Nanobody mutants against a YlxR domain-containing protein

The target, a YlxR domain-containing protein from Mollicutes: MMKMKKILKKTNTKIYMIKNNLRKDVVSKEMLDKSALIRVVLNKNNEIFIDLTYKADGRGVYVKNDLNSVKIAKQKNLLSRGLKTKVDLSIYDELEKLFNEQN

The starting binder, a nanobody: QVQLQESGGGLVQPGGSLRLSCAASGFTFRKSYMYWVRQAPEKGLEWVSTINRDGTRTYYKDSVKGRFTVSRDNAKNTLYLQMNSLKPEDAAQYYCARHRVGGGDTEYRGQGTQVTVSS

Predicted complex (target, then binder):
């Protein structure tokens, strides 16, 4: 009986997090927590930029927060499909630069 | 030990101006995208503005575009938000933030700085 109460409490928490936090990684097609993803947004002014707050206005696509996933997205131009617009290679270069943070 | 310290908030009348500063240390500031977010009482965090690494690209929430200007000084490791034509709906605690690669949510450091707009 204690296991059921603990499971229900965890299940309710998981359902809430899943409902609010899951997004599809454009590379793997897996549903991942937003915190594991980088958002790229297309706003109403046709500006495409990296949105690390997950709250910027516009249409978003998500890529897993690792360099290999970003390189695959660049190779296959997967952001263009997700944003339904032509995407300059410069956004992929900006994404790759996120992983080149050194002292 | 990433540290972000916001300052420059205060009380202004509607239509007034404030300039917020964010002093950054413990990471390579010039290589980081920087953000301003805000939180009003009983509301969630709201994105305000984004600036890229060299400051050549800036982005704004629609309701502040034309009134707020984000900028950065990479030599001083400092992020700024110039807020003009302030409205009561701009009243909030303002935070600067950076991206953590390989990590989860946007990092917030310090207590933020309070902006109050009174009639």
């Amino acid at each position: 009986m204690m296991k059921m109460k603990k499971i229900l409490k965890k299940t309710n928490t998981k359902i809430y997090m899943i409902k609010n936090n899951l997004r599809k990684d454009v590379v793997s097609k897996e549903m991942l927590d937003k915190s594991a993803l980088i958002r790229v947004v297309l706003n109403k002014n046709n500006e495409i930029f990296i949105d690390l707050t997950y709250k910027a206005d516009g249409r978003g696509v998500y890529v897993k927060n690792d360099l290999n996933s970003v390189k695959i997205a660049k190779q296959k131009n997967l952001l263009s499909r997700g944003l339904k617009t032509k995407v300059d290679l410069s956004i992929y270069d900006e994404l790759e630069k996120l992983f080149n943070e050194q002292n | 030990q990433v540290q972000l310290q916001e300052s420059g908030g205060g009380l202004v009348q509607p239509g007034g101006s404030l300039r917020l500063s964010c002093a950054a240390s413990g990471f390579t500031f010039r290589k980081s995208y920087m953000y301003w977010v805000r939180q009003a009482p009983e509301k969630g965090l709201e994105w305000v503005s984004t600036i890229n690494r060299d400051g050549t690209r800036t982005y704004y929430k629609d309701s502040v575009k034309g009134r707020f200007t984000v900028s950065r000084d990479n030599a001083k490791n400092t992020l700024y938000l110039q807020m003009n034509s302030l409205k009561p709906e701009d009243a909030a605690q303002y935070y600067c933030a950076r991206h953590r690669v390989g990590g989860g949510d946007t990092e917030y450091r310090g207590q933020g700085t309070q902006v109050t707009v009174s009639s």

The site takes in a target strand from E47 to I50, the loop that follows it to D57, and a helix bearing E94, K97, L98 and F99. The binder lays framework residue W47 across the strand and loop, while its three CDRs reach the helix. Numbering is sequential along each chain and follows no antibody scheme. All structures and binding outcomes here are computed predictions, not measurements. Each mutant is built on the best design so far and compared with it.

We begin with Y59T+G102Y. Binder Y59, in CDR2, rests against target E47 and F49, while binder G102, in CDR3, only grazes target N65. Predicted affinity goes sharply down, and the starting design stays. The mutant has no reliable pose to inspect. Threonine may be too short to cover the strand, or tyrosine may crowd a turn that needs glycine, but the pair cannot tell us which.

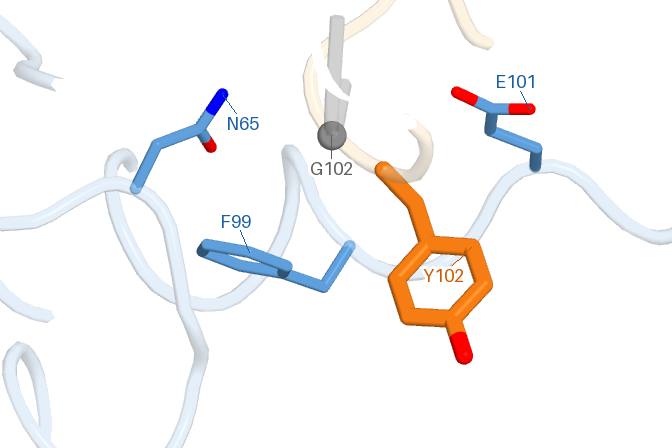
G102Y, with the old residue in gray, the new one in orange, and target N65, F99 and E101 in blue. Dashes in these pictures mark polar contacts in a single prediction; the text follows the consensus of the predictions, so the two can differ.

H99F changes a CDR3 histidine that lies against target L52. As modeled, it appears to enhance binding, and it is carried forward. The phenylalanine keeps L52 and also reaches target T53, which binder W47 lets go. A nonpolar ring of similar size probably suits the leucine better than an imidazole, whose nitrogens need hydrogen-bond partners.

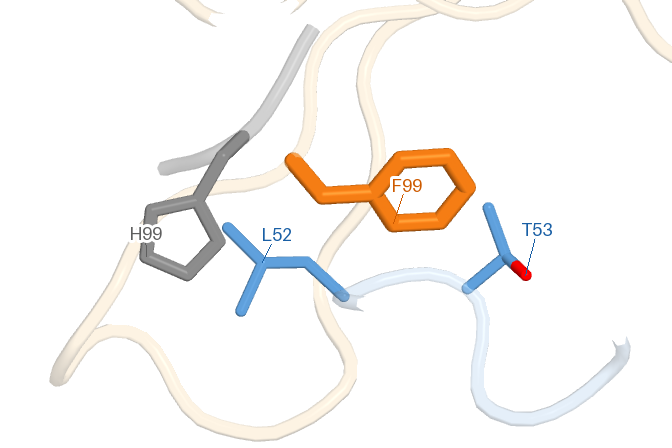
H99F beside target L52 and T53, with the old binder laid onto the new pose.

Y33K replaces a CDR1 tyrosine that leans on target I50 and hydrogen-bonds to target E94. In short, binding is likely to be far worse. No dependable pose emerges. One might expect lysine to pair with E94, but bringing a charge up against I50 may cost more than that pairing returns.

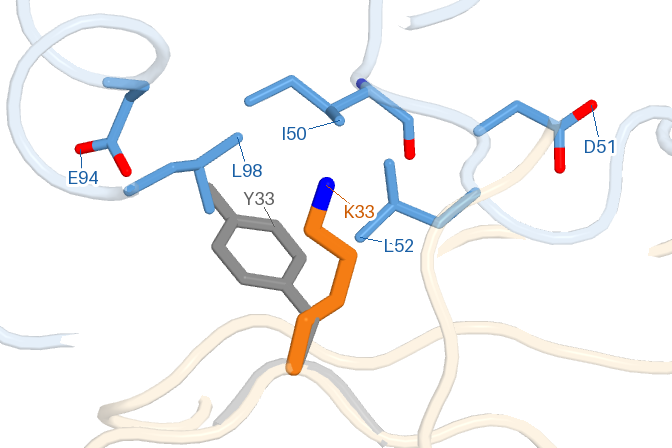
Y33K laid onto the earlier pose, near target I50, L52, E94 and L98.

F99Y adds a hydroxyl to the binder ring that sits on target L52 and T53. This mutant is predicted to fare far worse against the target than the best design so far. It cannot be placed with confidence. Since the hydroxyl is the only difference, I infer that the tip of the ring has either no spare room or no partner for a polar group.

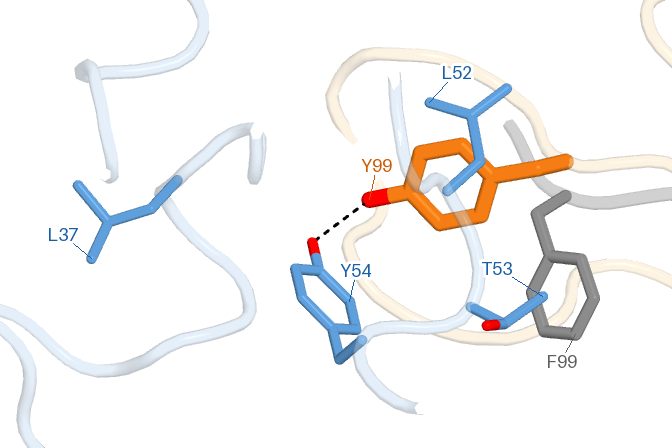
F99Y among target L37, L52, T53 and Y54.

In Y33M+T106K, the binder gives up the tyrosine touching target I50 and E94, along with a CDR3 threonine that has no lasting contact. Computed affinity goes up, and both mutations are kept. Binder M33 still meets I50, without the hydrogen bond to E94, and binder K106 finds no steady partner. That hydrogen bond is evidently dispensable here. A flexible, nonpolar methionine may fit I50 more comfortably, though neither mutation can take the credit alone.

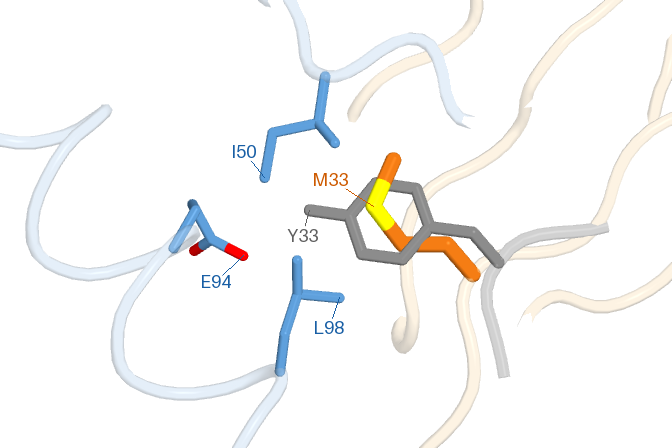
Y33M with target I50, E94 and L98.

R100P alters a CDR3 arginine that has no consistent contact with the target at this stage. In the model, it appears to impair binding severely. There is no trustworthy pose, and lost contacts do not explain the result. Proline restricts the backbone and removes an amide hydrogen, so it may misplace binder F99 and V101 on either side.

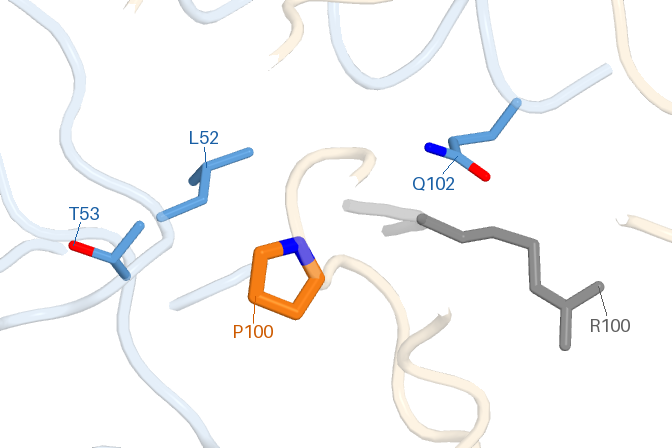
R100P laid onto the earlier pose, near target L52, T53 and Q102.

M33E+R100P combines that proline with a glutamate in place of the binder methionine resting on target I50. The short version is that much weaker binding is expected. The pose shifts, with binder E33 still on I50 and binder P100 just brushing target L52. Binder R53 trades its salt bridge with target E101 for a hydrogen bond to the backbone of target K97. The proline was very costly alone, so the glutamate's share is unknown.

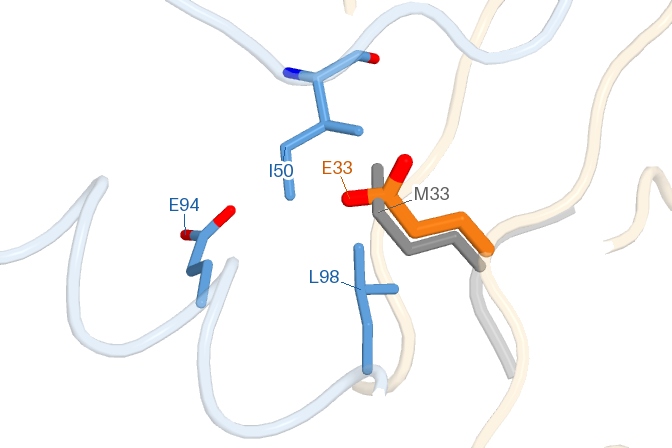
M33E with target I50, E94 and L98.

F99N puts a small amide where the binder's phenylalanine presses on target L52. Against the target, it ranks far below the best design so far in predicted binding. No clear pose is found. Taken with histidine and tyrosine, asparagine suggests that this position prefers a wholly nonpolar side chain large enough to cover the leucine.

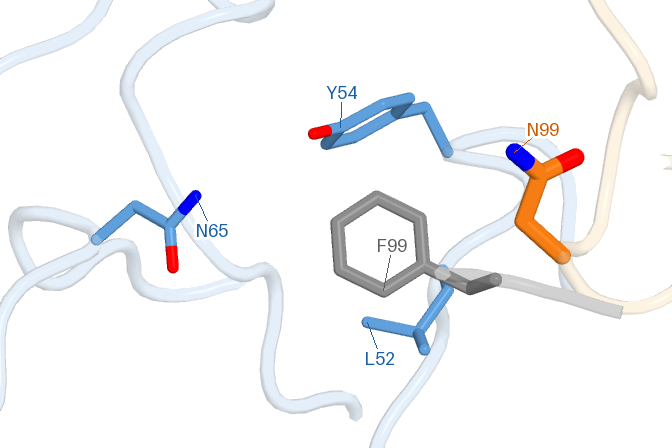
F99N laid onto the earlier pose, near target L52, Y54 and N65.

Y35L+T58H changes both CDR1 and CDR2. Binder Y35 hydrogen-bonds to the backbone of target I50 and L52 and lies against target T53, whereas binder T58 scarcely reaches target E47. Predicted affinity is steeply down. The complex has no settled arrangement. Leucine cannot make those hydrogen bonds, which seems the likelier cause, although the histidine may contribute.

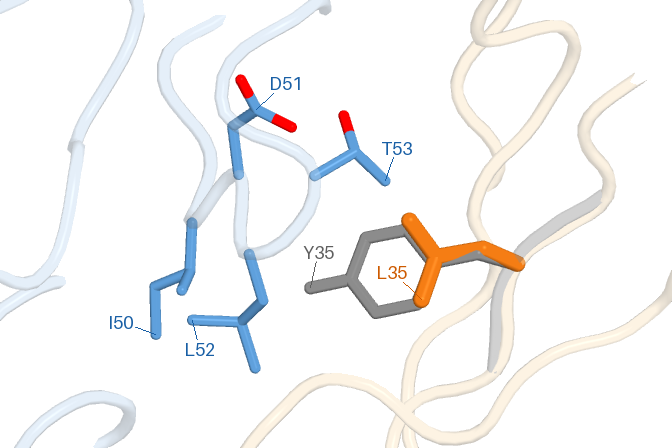
Y35L laid onto the earlier pose, with target I50, D51, L52 and T53.

Y35I+G102Q swaps the same tyrosine for isoleucine, and the binder glycine skimming target N65 for glutamine. The modeled pair appears to weaken binding greatly. Again there is no reliable pose. Isoleucine lacks both the reach and the hydroxyl of tyrosine, but losing the glycine could also strain CDR3.

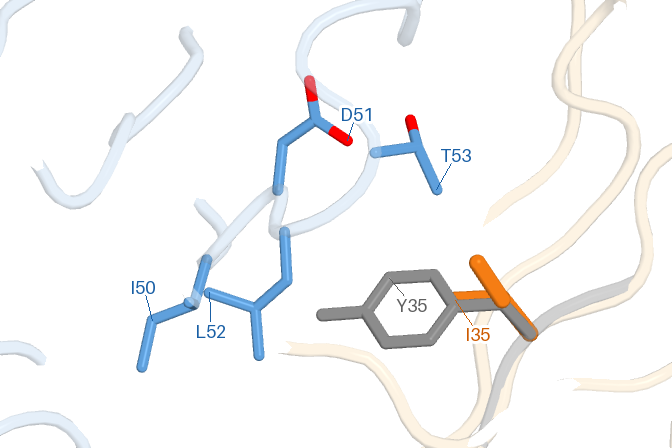
Y35I laid onto the earlier pose, beside target I50 through T53.

Y35H on its own offers a different polar ring in place of the one engaging target I50, L52 and T53. Put briefly, the prediction is far poorer binding. The mutant cannot be positioned with any certainty, and this time the loss belongs to position 35 alone. Histidine can form hydrogen bonds, but it is probably too short to reach the backbone groups that the tyrosine hydroxyl meets.

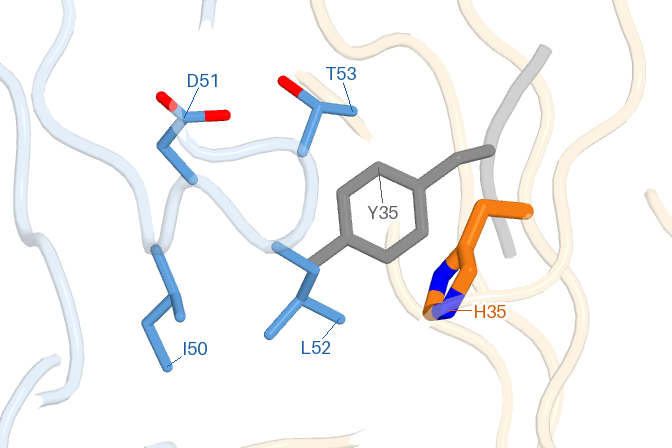
Y35H with target I50, D51, L52 and T53.

R53S+R100Q removes two binder arginines. R53, in CDR2, lies along target K97 and E101 and forms a salt bridge with the latter, while R100 has no regular partner. The mutant is predicted to perform on par with the best design so far, and it is not kept. Neither new side chain holds a steady contact, the pose shifts, and binder W47 and D62 lose contacts with target D57. The contacts do not explain why this costs so little. Still, tolerance of glutamine at 100 supports the idea that proline's problem lies in the backbone.

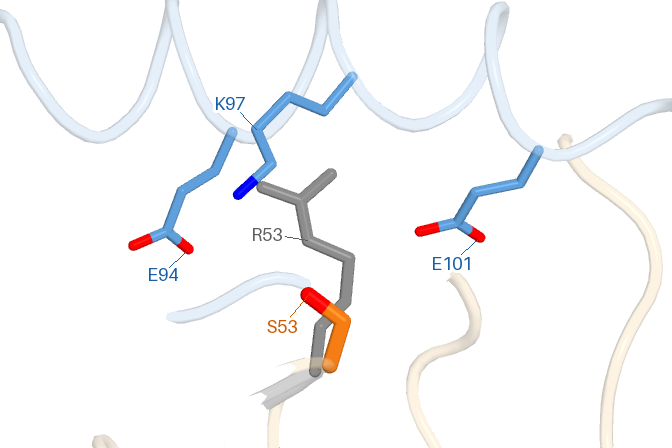
R53S with target E94, K97 and E101.

K31N+Y35Q changes two CDR1 residues, a lysine in glancing contact with target E101 and the tyrosine bonded to the target backbone at I50 and L52. Computed affinity drops a long way. No convincing pose remains. A flexible amide presumably cannot stand in for a hydroxyl held out on a rigid ring, though the effect of K31N is not separated.

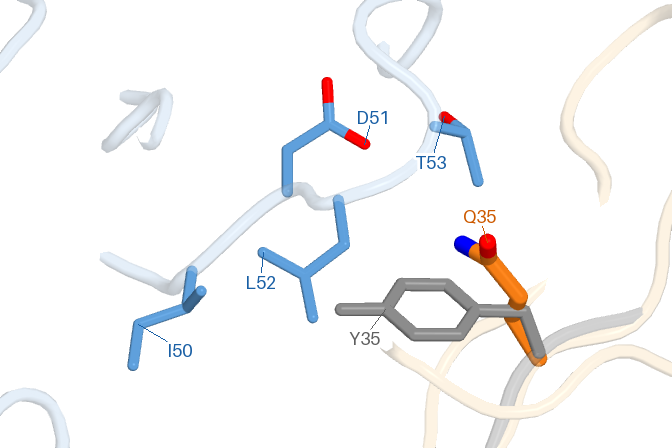
Y35Q laid onto the earlier pose, near target I50 through T53.

D105I replaces a CDR3 aspartate that makes no persistent contact with the target. Once modeled, it appears to strengthen binding, and it joins the mutations carried forward. Binder I105 settles against target I38 and N65. Elsewhere, binder R98 gains a hydrogen bond to the backbone of target N103, and binder W47 comes off target D57. The likely benefit is that a branched hydrocarbon covers nonpolar surface that a carboxylate could not use.

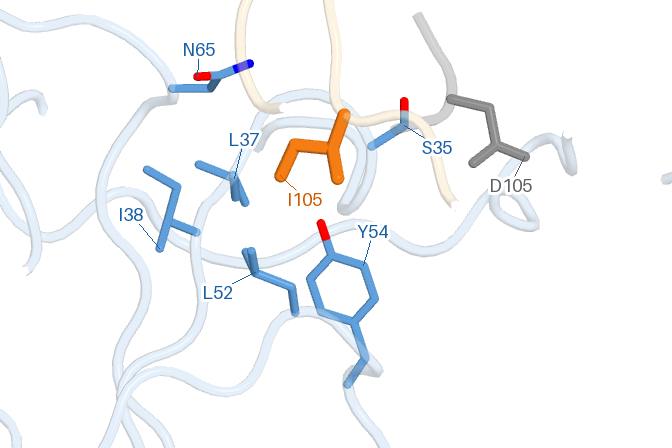
D105I near target L37, I38, L52, Y54 and N65, with the old binder laid onto the new pose.

Y35V+Y108S exchanges two binder tyrosines. Y35 bonds to the backbone of target I50 and L52 and rests on target L52 and T53, while Y108, in CDR3, has no stable contact. The upshot is much worse expected binding. There is no well-defined pose. Valine would leave a gap and supply no side-chain hydrogen bond, in keeping with the other mutants at 35, although Y108S could matter through the shape of the loop.

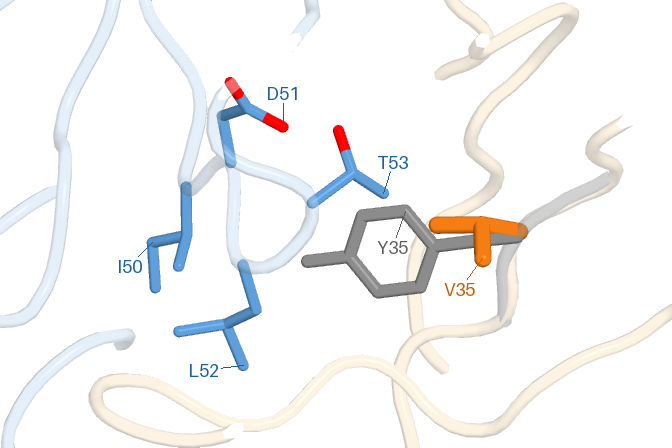
Y35V laid onto the earlier pose, with target I50, D51, L52 and T53.

M33E+R100P is now made in the design carrying I105. Here binder M33 touches target I50, and binder R100 lies against target N103 and hydrogen-bonds to its backbone. The mutant is computed to bind far less well than the best design so far. In the shifted pose, P100 has no steady contact and E33 sits near the like charge of target E94. Binder Y35 loses its bond to I50, binder T50 leaves target F49, and binder R53 loses a salt bridge to E94. Charge repulsion may be adding to a distorted CDR3.

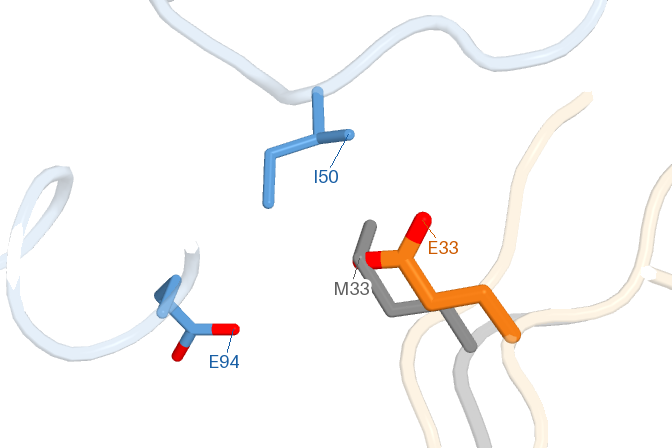
M33E with target I50 and E94.

R53Q neutralizes the binder arginine that now forms salt bridges with target E94 and E101 and lies along target K97. In a word, predicted binding is worse. Q53 only brushes K97. Binder R57 picks up a salt bridge to E94 and binder W47 gains target T53, but binder T50 comes off target F49 and binder D62 loses its backbone hydrogen bond to target D57. R53S+R100Q made little difference, so the arginine may matter more once it spans both glutamates, or R100Q may have masked a loss.

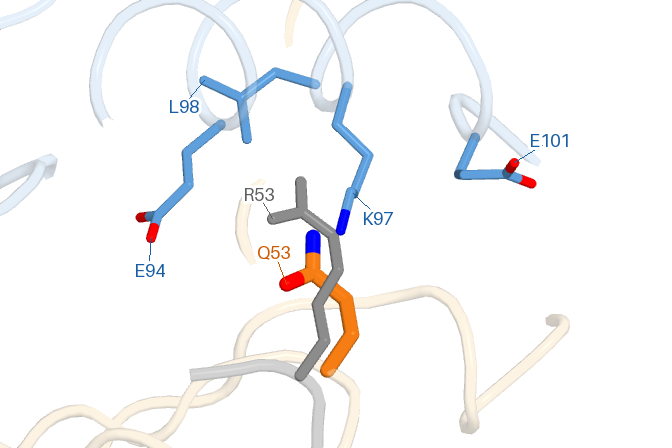
R53Q with target E94, K97, L98 and E101.

F27D+V101Q changes a CDR1 phenylalanine that hardly meets target N103 and a CDR3 valine nestled among target L52, L98 and F99. Predicted affinity is heavily down. No pose can be trusted. Glutamine would bring a polar group into a hydrophobic cluster, and aspartate may unsettle CDR1, where a phenylalanine often supports the loop from within. Either could be responsible.

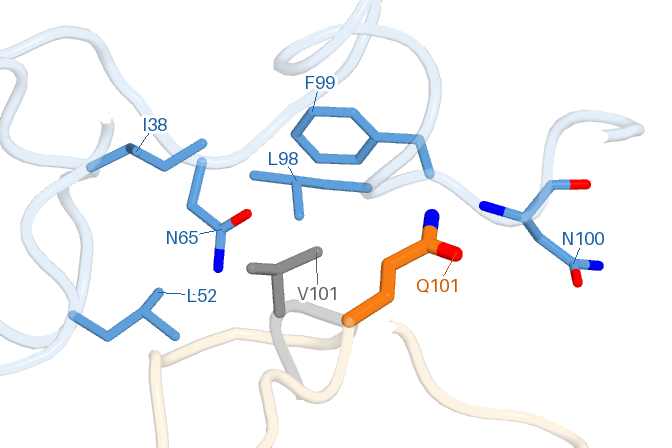
V101Q among target I38, L52, N65, L98 and F99.

The best design overall carries Y33M+H99F+D105I+T106K. It is predicted to bind far better than the start, and its interface is modeled with confidence.

Its sequence: QVQLQESGGGLVQPGGSLRLSCAASGFTFRKSMMYWVRQAPEKGLEWVSTINRDGTRTYYKDSVKGRFTVSRDNAKNTLYLQMNSLKPEDAAQYYCARFRVGGGIKEYRGQGTQVTVSS

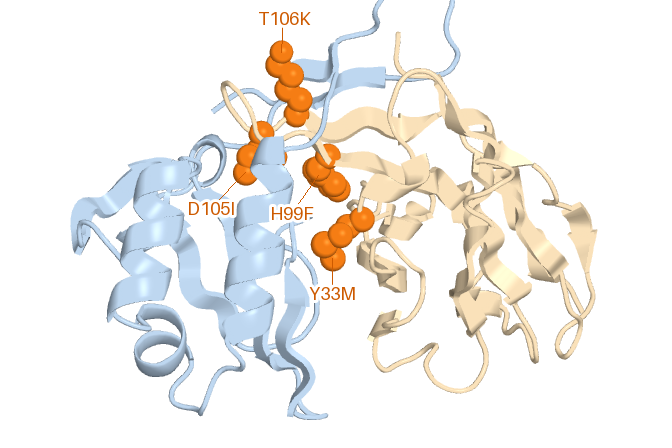
The whole final complex, with the target in pale blue, the binder in pale orange, and side chains that differ from the start as orange spheres.

What the predictions favor against this target is nonpolar packing around a precisely placed hydroxyl. On the binder, that means phenylalanine at 99 against target L52 and T53, isoleucine at 105 against target I38 and N65, and an uncharged, largely hydrophobic side chain at 33 against target I50. Methionine does best there, though it is seen only after arriving with T106K. Binder V101 completes the patch against target L52, L98 and F99. The hydroxyl belongs to binder Y35, which bonds to the target backbone at I50 and L52, and every mutant lacking it is predicted to bind far worse.

Around that core, the favored design keeps binder W47 and Y59 over target F49, and an arginine at binder position 53 facing target E94 and E101. The predictions argue against replacing binder Y35, adding polarity at 99, placing a charge at 33 or putting proline at 100. They also suggest caution with a polar residue at 101, a small one at 59 or a bulky one at 102, although those warnings rest on paired mutations alone.